Engineer: The target is 2-amino-4-hydroxy-6-hydroxymethyldihydropteridine diphosphokinase from Actinomycetota: MTARPVRVYLGLGSNLGDRLGHLTEAVARLARTPGLAVTRTSRVYETAPVGPPQPDYLNAVVEVITALDPKSVLELARRIEDEMGRERGERWGPRVIDIDVLLHGSARIDEPGLTVPHPRMHERAFVLVPLLELEADPVLPGGRSLGDVRLEAIGRSDVRLFAPALPIPPGATGSNARPRAGNDRRVGRARDTEGDRS

The starting binder is a 122-residue nanobody: EVQVVESGGGLVQPGGSLRLSCAASGFTSGSEILLLGWYRQAPGNQHERVAIINRLGITVYPDSVKGRFTISRDNAKNTGYLQMNSLKSEDTAVYYCATLVITSSQDFEVYWGQGTQVTVSS

The predicted pose of the binder on its target:
């Protein structure tokens, strides 16, 4: 656990039932979690699943500010996944939401059940597309920049815009945190809702 | 098909300013520019990334140009700009605009312009 807050990026995915409702509920639960401040969300994208035949996923990325270490954040994510699964009325039912830790400041952890940065995020369009909306140049441990047009390792890109950015309800502190400011940034919140599709 | 065309290069004295433009056209329905960037190449060197901007206007610069160069984009016109101030002789290079596009078929495509020469010389 660090004494200083860092930026953490969480990947959200759902391919069961009310997919958009599940993403929205996950953000609400994160925003109400003491020790996490949800600051921004990406737009929502629809993607084809990897592996066995399944319904298409909705994916988004959430930026949080926290002083919690990566294990603590993962534990909170797993608790939300479990709680949302049980609320469907099924004991040990399938998860309706996936919450992955993509980046946690500059931390590097590679343990059973927890790898941060997420091991394949640089190869997956359903992670990179929403992530690049929130962070123009994500940097992996070892210094690799992902904010470069020369990204040659992006795999299948069956990713399409589905919905505007997920709403962030008031958190435990009663208000949304403002986006990170920088001299080289434009005010971005209104632009999250622009129709940049065709 | 997508075309990317730079303009605004030229000869300028040290300390001067230039504004480069990048016009992108020919997008298919449903395509979106994910990143727009400016790169430069001096003879015998690799391309150096000098500015990147995403669709929300978030920007990144290397230390060599930070505070002197400003990238911007106009999403309605599919145009990018690079304002270059306080130019130094080491900024002399061919400047390229490049775009990373997610297409309607969900492929990532990279489109480069032909380049525009910037020369900083007394």
């Amino acid at each position: 656990m660090t004494a200083r807050p860092v930026r953490v990026y969480l990947g959200l995915g759902s391919n069961l039932g009310d997919r958009l409702g599940h993403l929205t509920e996950a953000v609400a639960r994160l925003a109400r979690t003491p020790g996490l401040a949800v600051t921004r969300t990406s737009r929502v994208y629809e993607t084809a699943p990897v592996g066995p035949p399944q319904p298409d996923y909705l994916n988004a990325v959430v930026e949080v500010i926290t002083a919690l270490d990566p294990k603590s954040v993962l534990e909170l994510a797993r608790r939300i996944e479990d709680e949302m699964g049980r609320e469907r009325g099924e004991r040990w039912g399938p998860r309706v939401i996936d919450i992955d830790v993509l980046l946690h400041g500059s931390a590097r952890i590679d343990e059973p059940g927890l790898t941060v940065p997420h091991p394949r995020m640089h190869e997956r369009a359903f992670v990179l597309v929403p992530l690049l909306e929130l962070e123009a140049d994500p940097v992996l441990p070892g210094g690799r920049s992902l904010g470069d047009v020369r990204l040659e390792a992006i795999g299948r890109s069956d990713v399409r815009l589905f919905a505007p950015a997920l709403p962030i309800p008031p958190g435990a502190t009663g208000s949304n945190a403002r986006p990170r400011a920088g001299n080289d940034r434009r005010v971005g919140r209104a632009r999250d809702t622009e129709g940049d599709r065709s | 098909e997508v075309q990317v065309v730079e303009s605004g290069g030229g000869l300028v004295q040290p300390g001067g300013s230039l504004r480069l433009s990048c016009a992108a056209s020919g997008f298919t329905s449903g395509s979106e520019i994910l990143l727009l960037g400016w790169y430069r190449q001096a003879p015998g060197n690799q391309h150096e990334r000098v500015a990147i901007i995403n669709r929300l206007g978030i920007t990144v610069y290397p230390d060599s140009v930070k505070g002197r160069f400003t990238i911007s984009r106009d999403n309605a016109k599919n145009t990018g700009y690079l304002q270059m101030n306080s130019l130094k002789s080491e900024d002399t290079a061919v400047y390229y605009c490049a775009t990373l596009v997610i297409t309607s078929s969900q492929d990532f495509e990279v489109y480069w312009g032909q380049g525009t020469q910037v020369t900083v010389s007394s």

How does it sit on the target?

Analyst: It has no reliably predicted placement. All structures and binding effects here are computed, and none is measured. Numbering runs sequentially along each chain, without an antibody scheme.

Engineer: I need something at least as good as the start. Does L35V, R55Y, L56H and T59E together clear that bar?

Analyst: No, it is predicted to fall short. Position 35 is in CDR1 and the others in CDR2. Neither design settles into a dependable pose, so contacts cannot explain the loss.

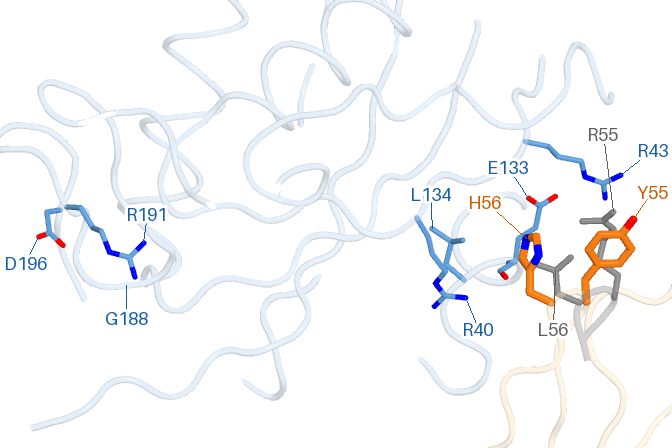
L56H and R55Y near target Arg40, Arg43 and Glu133, with old side chains gray, new ones orange and target residues blue. Each close-up shows one of several predicted models, with close polar atoms joined by dashes; the text counts only contacts that most of the models share.

Engineer: Would L34T with Y61I bind any differently?

Analyst: Yes, more weakly in the prediction. Both side chains shrink, in CDR1 and CDR2 respectively, but there is still no trustworthy interface to interpret. The start remains the incumbent.

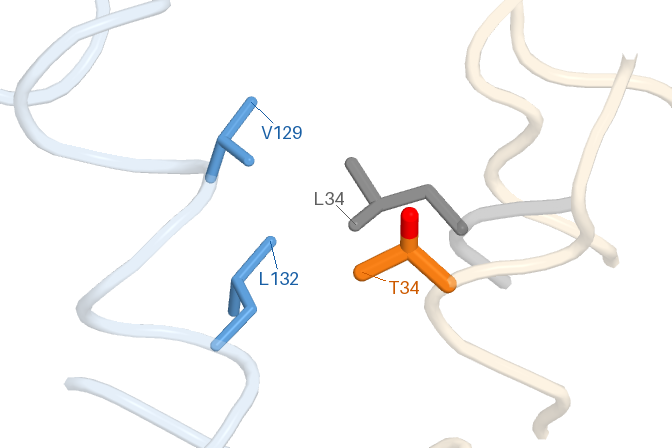
L34T with target Val129 and Leu132.

Engineer: Does I58S improve or worsen binding?

Analyst: It improves predicted binding and becomes the incumbent. The binder now has a defined pose, with Ser58 in CDR2 grazing target Ala136. A small polar residue may fit there more easily than branched isoleucine.

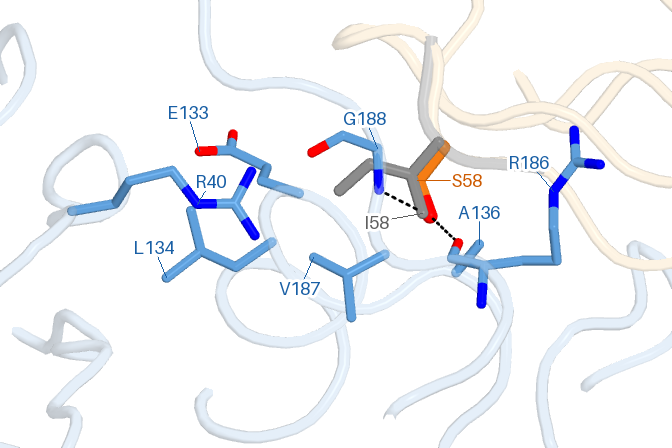
I58S with target Glu133, Leu134 and Ala136.

Engineer: Is L34F at least as good as that?

Analyst: Yes, it is predicted to be far better, and it carries forward. Leu34 rests against target Val129, whereas Phe34 also reaches Leu132 and Glu133, so the ring probably covers this helix more fully. The pose shifts: framework Tyr39 trades target Asp148 for Leu151, framework Arg49 gains target Ser145 and Gly147, and binder Leu35 loses its packing on Leu132.

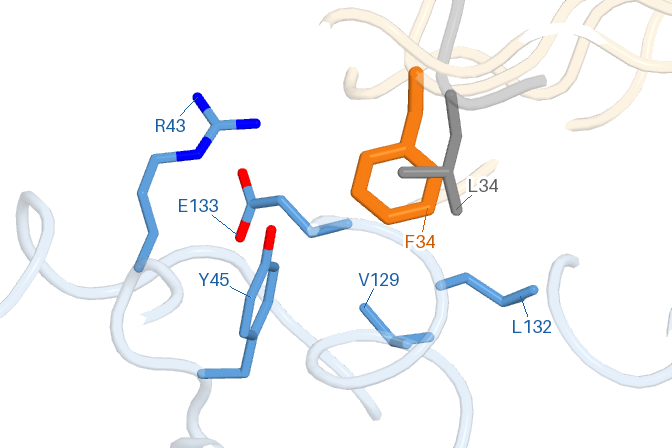
L34F with target Val129, Leu132 and Glu133.

Engineer: Would R55W with S105D change binding?

Analyst: Yes, it is modelled as far weaker. Binder Arg55 forms a salt bridge with target Glu133 and lies against Arg43 despite their like charges; Trp55 finds no lasting partner. Position 105 in CDR3 keeps its backbone hydrogen bond to target Arg160. The binder moves, losing Ser58's hydrogen bond to target Ala136 and Phe108's contact with target Ile154. Neither substitution can be blamed alone.

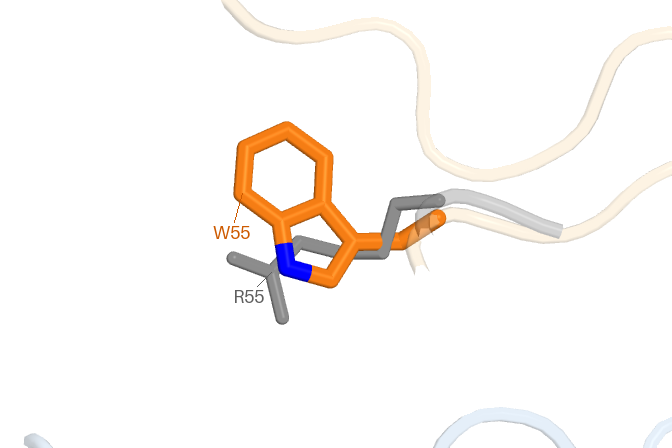
R55W, with the old binder laid onto the new pose and no target residue close enough to draw.

Engineer: Does N54F with A98M help or hurt?

Analyst: It hurts predicted binding greatly, leaving no reliable pose. Asn54 in CDR2 hydrogen-bonds to the backbone of target Leu132 and Glu133, which a phenylalanine side chain cannot do. Ala98 in CDR3 only brushes target Leu151, and methionine might crowd that spot.

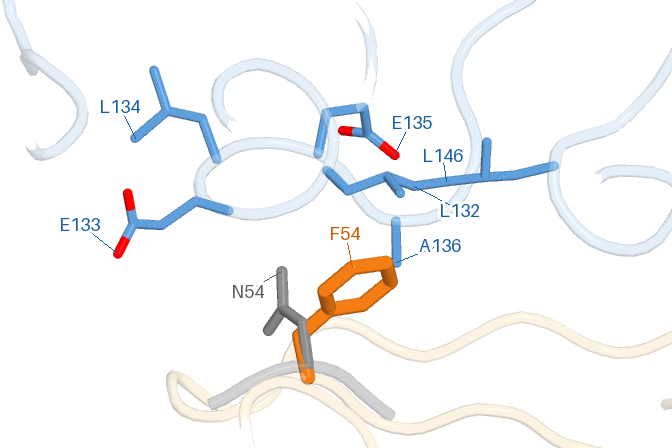
N54F laid onto the earlier pose, with target Leu132, Glu133 and Ala136.

Engineer: Does F34Y with S105A measure up to the incumbent?

Analyst: Yes, it is predicted to match it, though the incumbent stays. Tyr34 still packs against target Val129 and Glu133 and adds hydrogen bonds to their backbone, but loses Leu132. The bonds from binder position 105 to target Arg160 and from binder Arg49 to target Ser145 also go. Gains and losses may cancel.

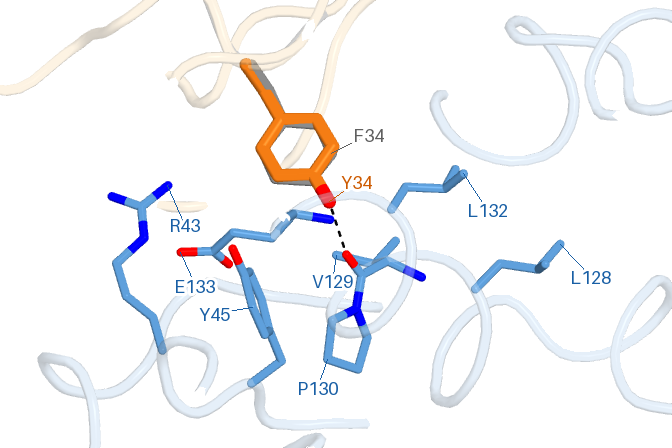
F34Y with target Val129, Leu132 and Glu133.

Engineer: Would Q106G with D107G bind differently?

Analyst: Yes, more strongly by prediction, and both are kept. In CDR3, Gly106 gives up packing on target Leu161 but retains their backbone-to-backbone hydrogen bond, while position 107 still skims target Val159 and Arg160. Binder Leu100 gains contact with target Leu151. The glycines may let the loop settle more comfortably along the strand.

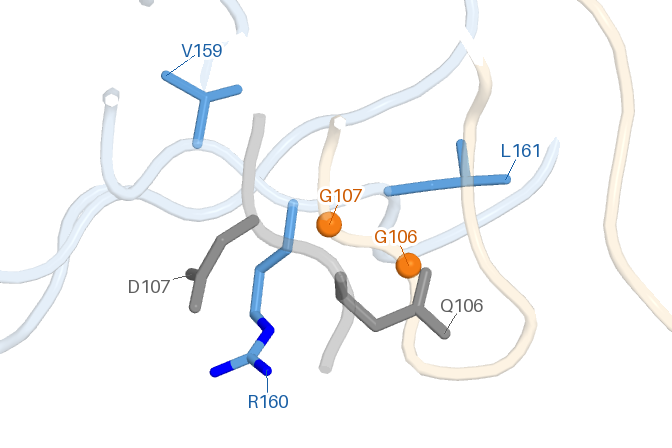
Q106G and D107G with target Val159, Arg160 and Leu161.

Engineer: Does S58V with L100M improve or worsen things?

Analyst: It worsens computed binding sharply. Val58 touches target Ala136 but lacks the hydroxyl that bonds Ser58 to its backbone. Met100 keeps leucine's partners, target Leu151 and Ile154, yet the pose shifts and binder Phe108 leaves Ile154. The missing hydrogen bond is a plausible cause, though not an isolated one.

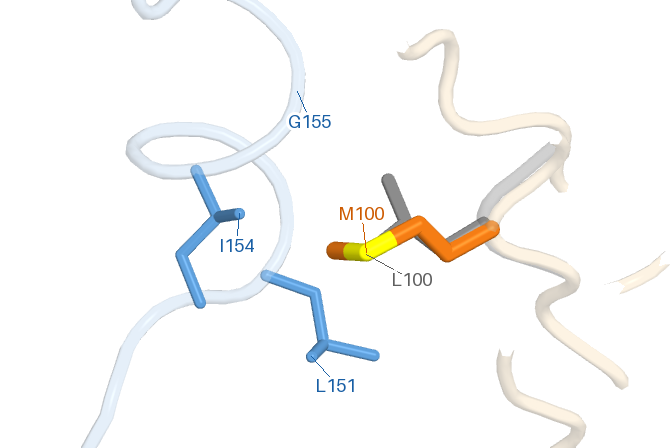
L100M with target Leu151, Ile154 and Gly155.

Engineer: Does R55Q hold the incumbent's level?

Analyst: No, it is expected to fall short. Gln55 replaces the salt bridge to target Glu133 with a hydrogen bond and no longer meets target Arg43. That removes both an attraction and a repulsion, so the contacts leave the cause unclear.

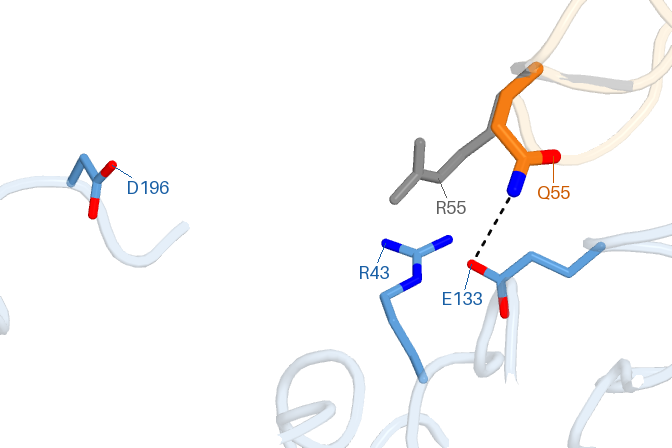
R55Q with target Arg43 and Glu133.

Engineer: Would L35Y with V110K make a difference?

Analyst: Yes, predicted binding is weaker. Tyr35 presses on target Leu132 and Leu151, which Leu35 hardly reaches, and bonds to the Ala136 backbone. Lys110 in CDR3 keeps valine's packing and adds a salt bridge to target Glu152, as binder Arg49 does to Asp137. But the shifted binder loses Ser58's hydrogen bond, and its Tyr39 and Leu100 come off Leu151. The new contacts apparently do not repay those displaced.

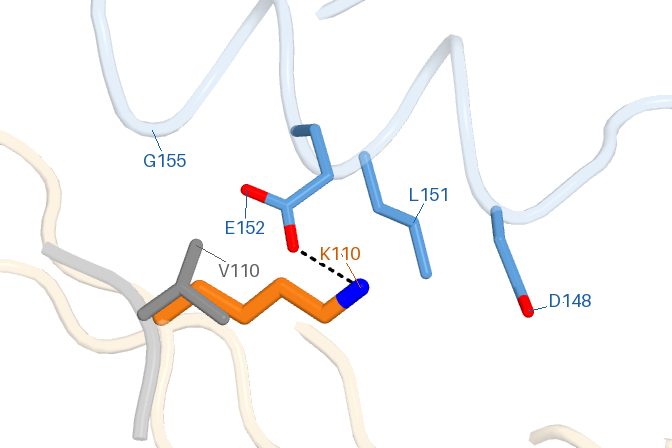
V110K with target Leu151 and Glu152.

Engineer: Is F34K better or worse for binding?

Analyst: Far worse, as modelled. Phe34 lies against target Val129 and Glu133, and with lysine the binder has no dependable placement. This patch seems to need a broad ring more than a charge complementary to Glu133.

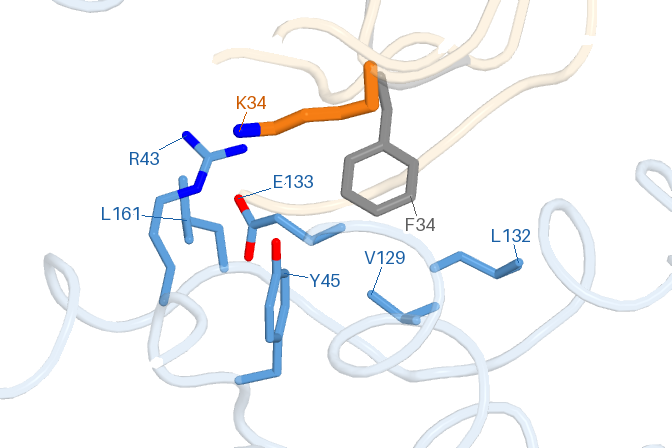
F34K laid onto the earlier pose, with target Val129, Leu132 and Glu133.

Engineer: Does the variant with S31D, S58A, T59V and F108L clear the bar?

Analyst: No, it is predicted to be worse. Phe108 in CDR3 spans target Tyr45, Val129, Ile154 and Val159, while Leu108 keeps only Val159. Ala58 loses the bond to target Ala136, and positions 31 and 59 make little or no contact either way. As the pose moves, binder Ile102 gains Tyr45, but Asn54 loses its bond to target Glu133 and Leu100 leaves target Leu151. The blame cannot be apportioned.

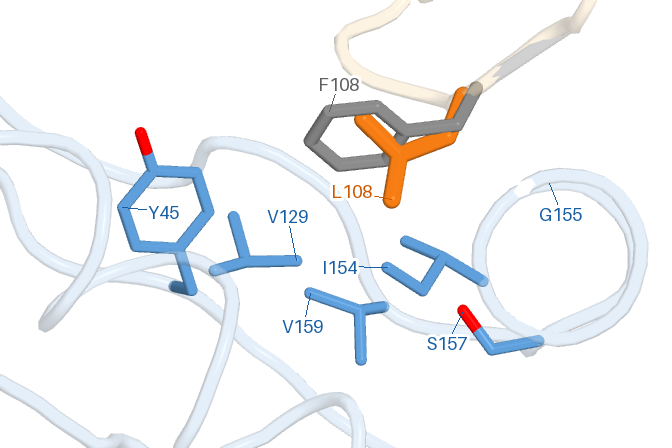
F108L with target Tyr45, Val129, Ile154 and Val159.

Engineer: Would R55A bind any differently?

Analyst: No, essentially no differently in the prediction, so Arg55 stays. The pose shifts and Ala55 makes no stable contact. The salt bridge to target Glu133 therefore looks dispensable, and its loss alone cannot explain the glutamine result.

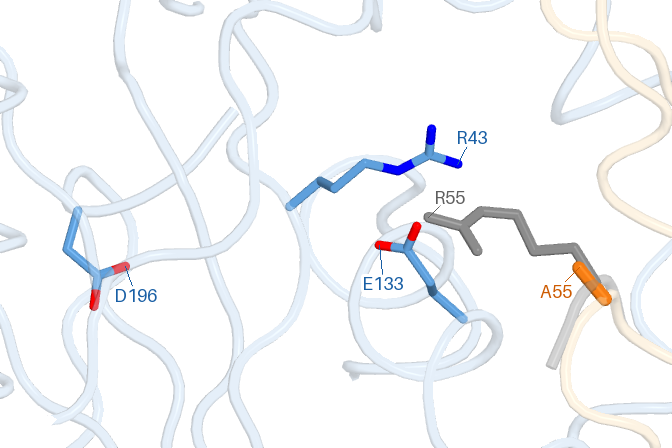
R55A with target Arg43 and Glu133.

Engineer: Do S29P, L56Q, V60G and G107R together improve or worsen binding?

Analyst: They improve predicted binding, and all four carry forward. Gln56 hydrogen-bonds to target Arg40, which leucine only grazes, and Arg107 lies against target Arg160 despite the shared charge. Gly60 in CDR2 gives up packing on target Ala136 and Asp137, and Pro29 in CDR1 loses a faint contact with target Ser198. In the shifted pose, binder Leu35 meets target Leu132 and binder Ile52 meets Ala136, while Arg55 leaves target Arg43 and Glu133. No single substitution can claim the gain.

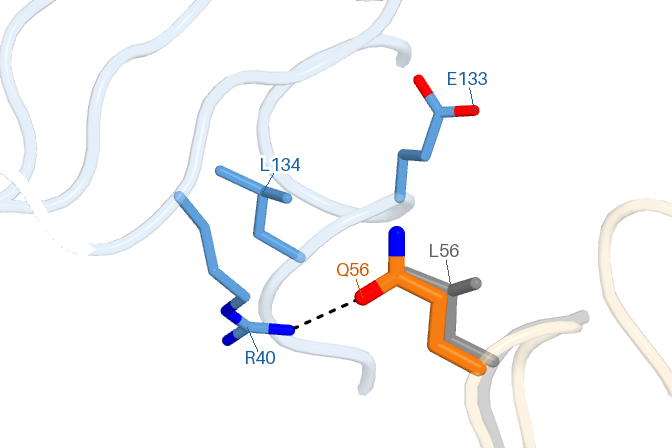
L56Q with target Arg40, Glu133 and Leu134.

Engineer: Is the variant with Q56F, T59A, F108L and V110F at least as good?

Analyst: Yes, it is computed to be about equal, and the incumbent stays. Phe56 trades the bond to target Arg40 for packing on Glu133, Ala59 remains peripheral, and Phe110 keeps target Leu151 and Glu152. With the pose shifted, Leu108 loses target Tyr45 and Ile154 but holds Val129 and Val159 and adds Gly155. Leucine thus seems tolerable there in some combinations.

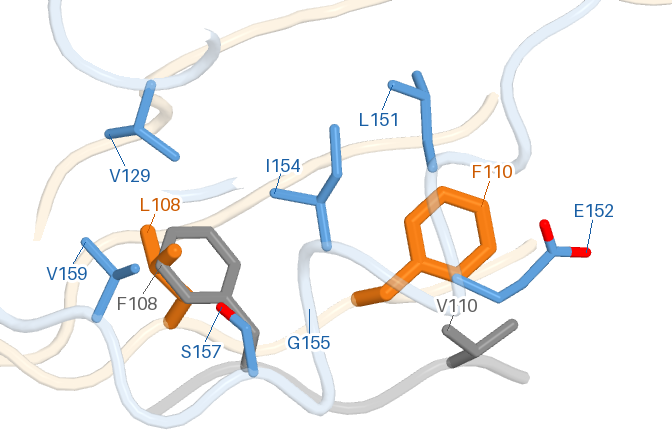
F108L and V110F with target Val129, Leu151, Glu152 and Val159.

Engineer: Would N54Q alter binding?

Analyst: Yes, it is predicted to weaken it. Gln54 still contacts target Ala136 and bonds to the Glu133 backbone, but loses the bond to Leu132, while binder Gln56 loses target Arg40. The extra methylene probably puts the amide out of register.

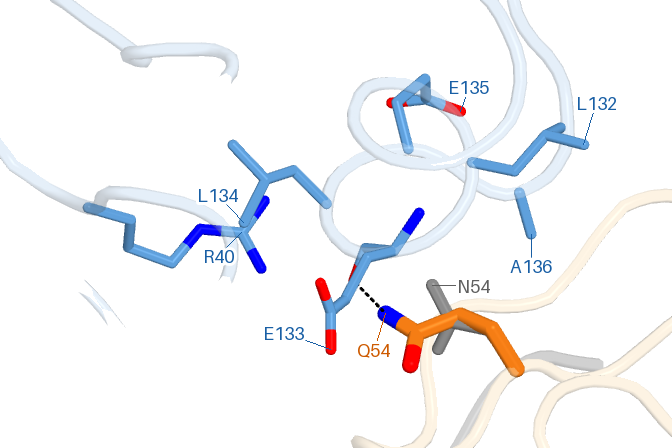
N54Q with target Leu132, Glu133 and Ala136.

Engineer: Which design ranks best overall?

Analyst: The one carrying S29P, L34F, L56Q, I58S, V60G, Q106G and D107R. It has a confidently modelled interface and is predicted to bind far better than the start: EVQVVESGGGLVQPGGSLRLSCAASGFTPGSEIFLLGWYRQAPGNQHERVAIINRQGSTGYPDSVKGRFTISRDNAKNTGYLQMNSLKSEDTAVYYCATLVITSSGRFEVYWGQGTQVTVSS

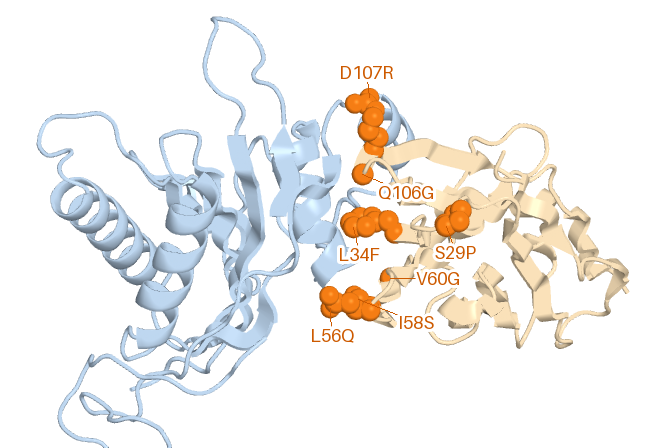
The final complex, with the target pale blue, the binder pale orange and side chains that differ from the start as orange spheres.

Engineer: What does this target want from a binder?

Analyst: The predictions favor an aromatic ring at binder position 34, against the target helix bearing Val129, Leu132 and Glu133. Beside it, they favor short polar side chains, Asn54 and Ser58, bonding to the target backbone at Leu132, Glu133 and Ala136.

Binder Tyr39, Leu100, Phe108 and Val110 cover the largely hydrophobic surface around target Leu151, Ile154 and Val159, while Gly106 pairs with the backbone of target Leu161 and needs no side chain. Binder Glu32, Arg49, Gln56 and Trp112 add polar links to target Arg43, Asp137, Arg40 and Glu152 respectively, though none is tested alone.

The predictions argue against lysine at 34, a longer residue at 54, glutamine at 55 and, less certainly, nonpolar residues at 58. An added salt bridge is no guarantee of a gain when established contacts are lost with it.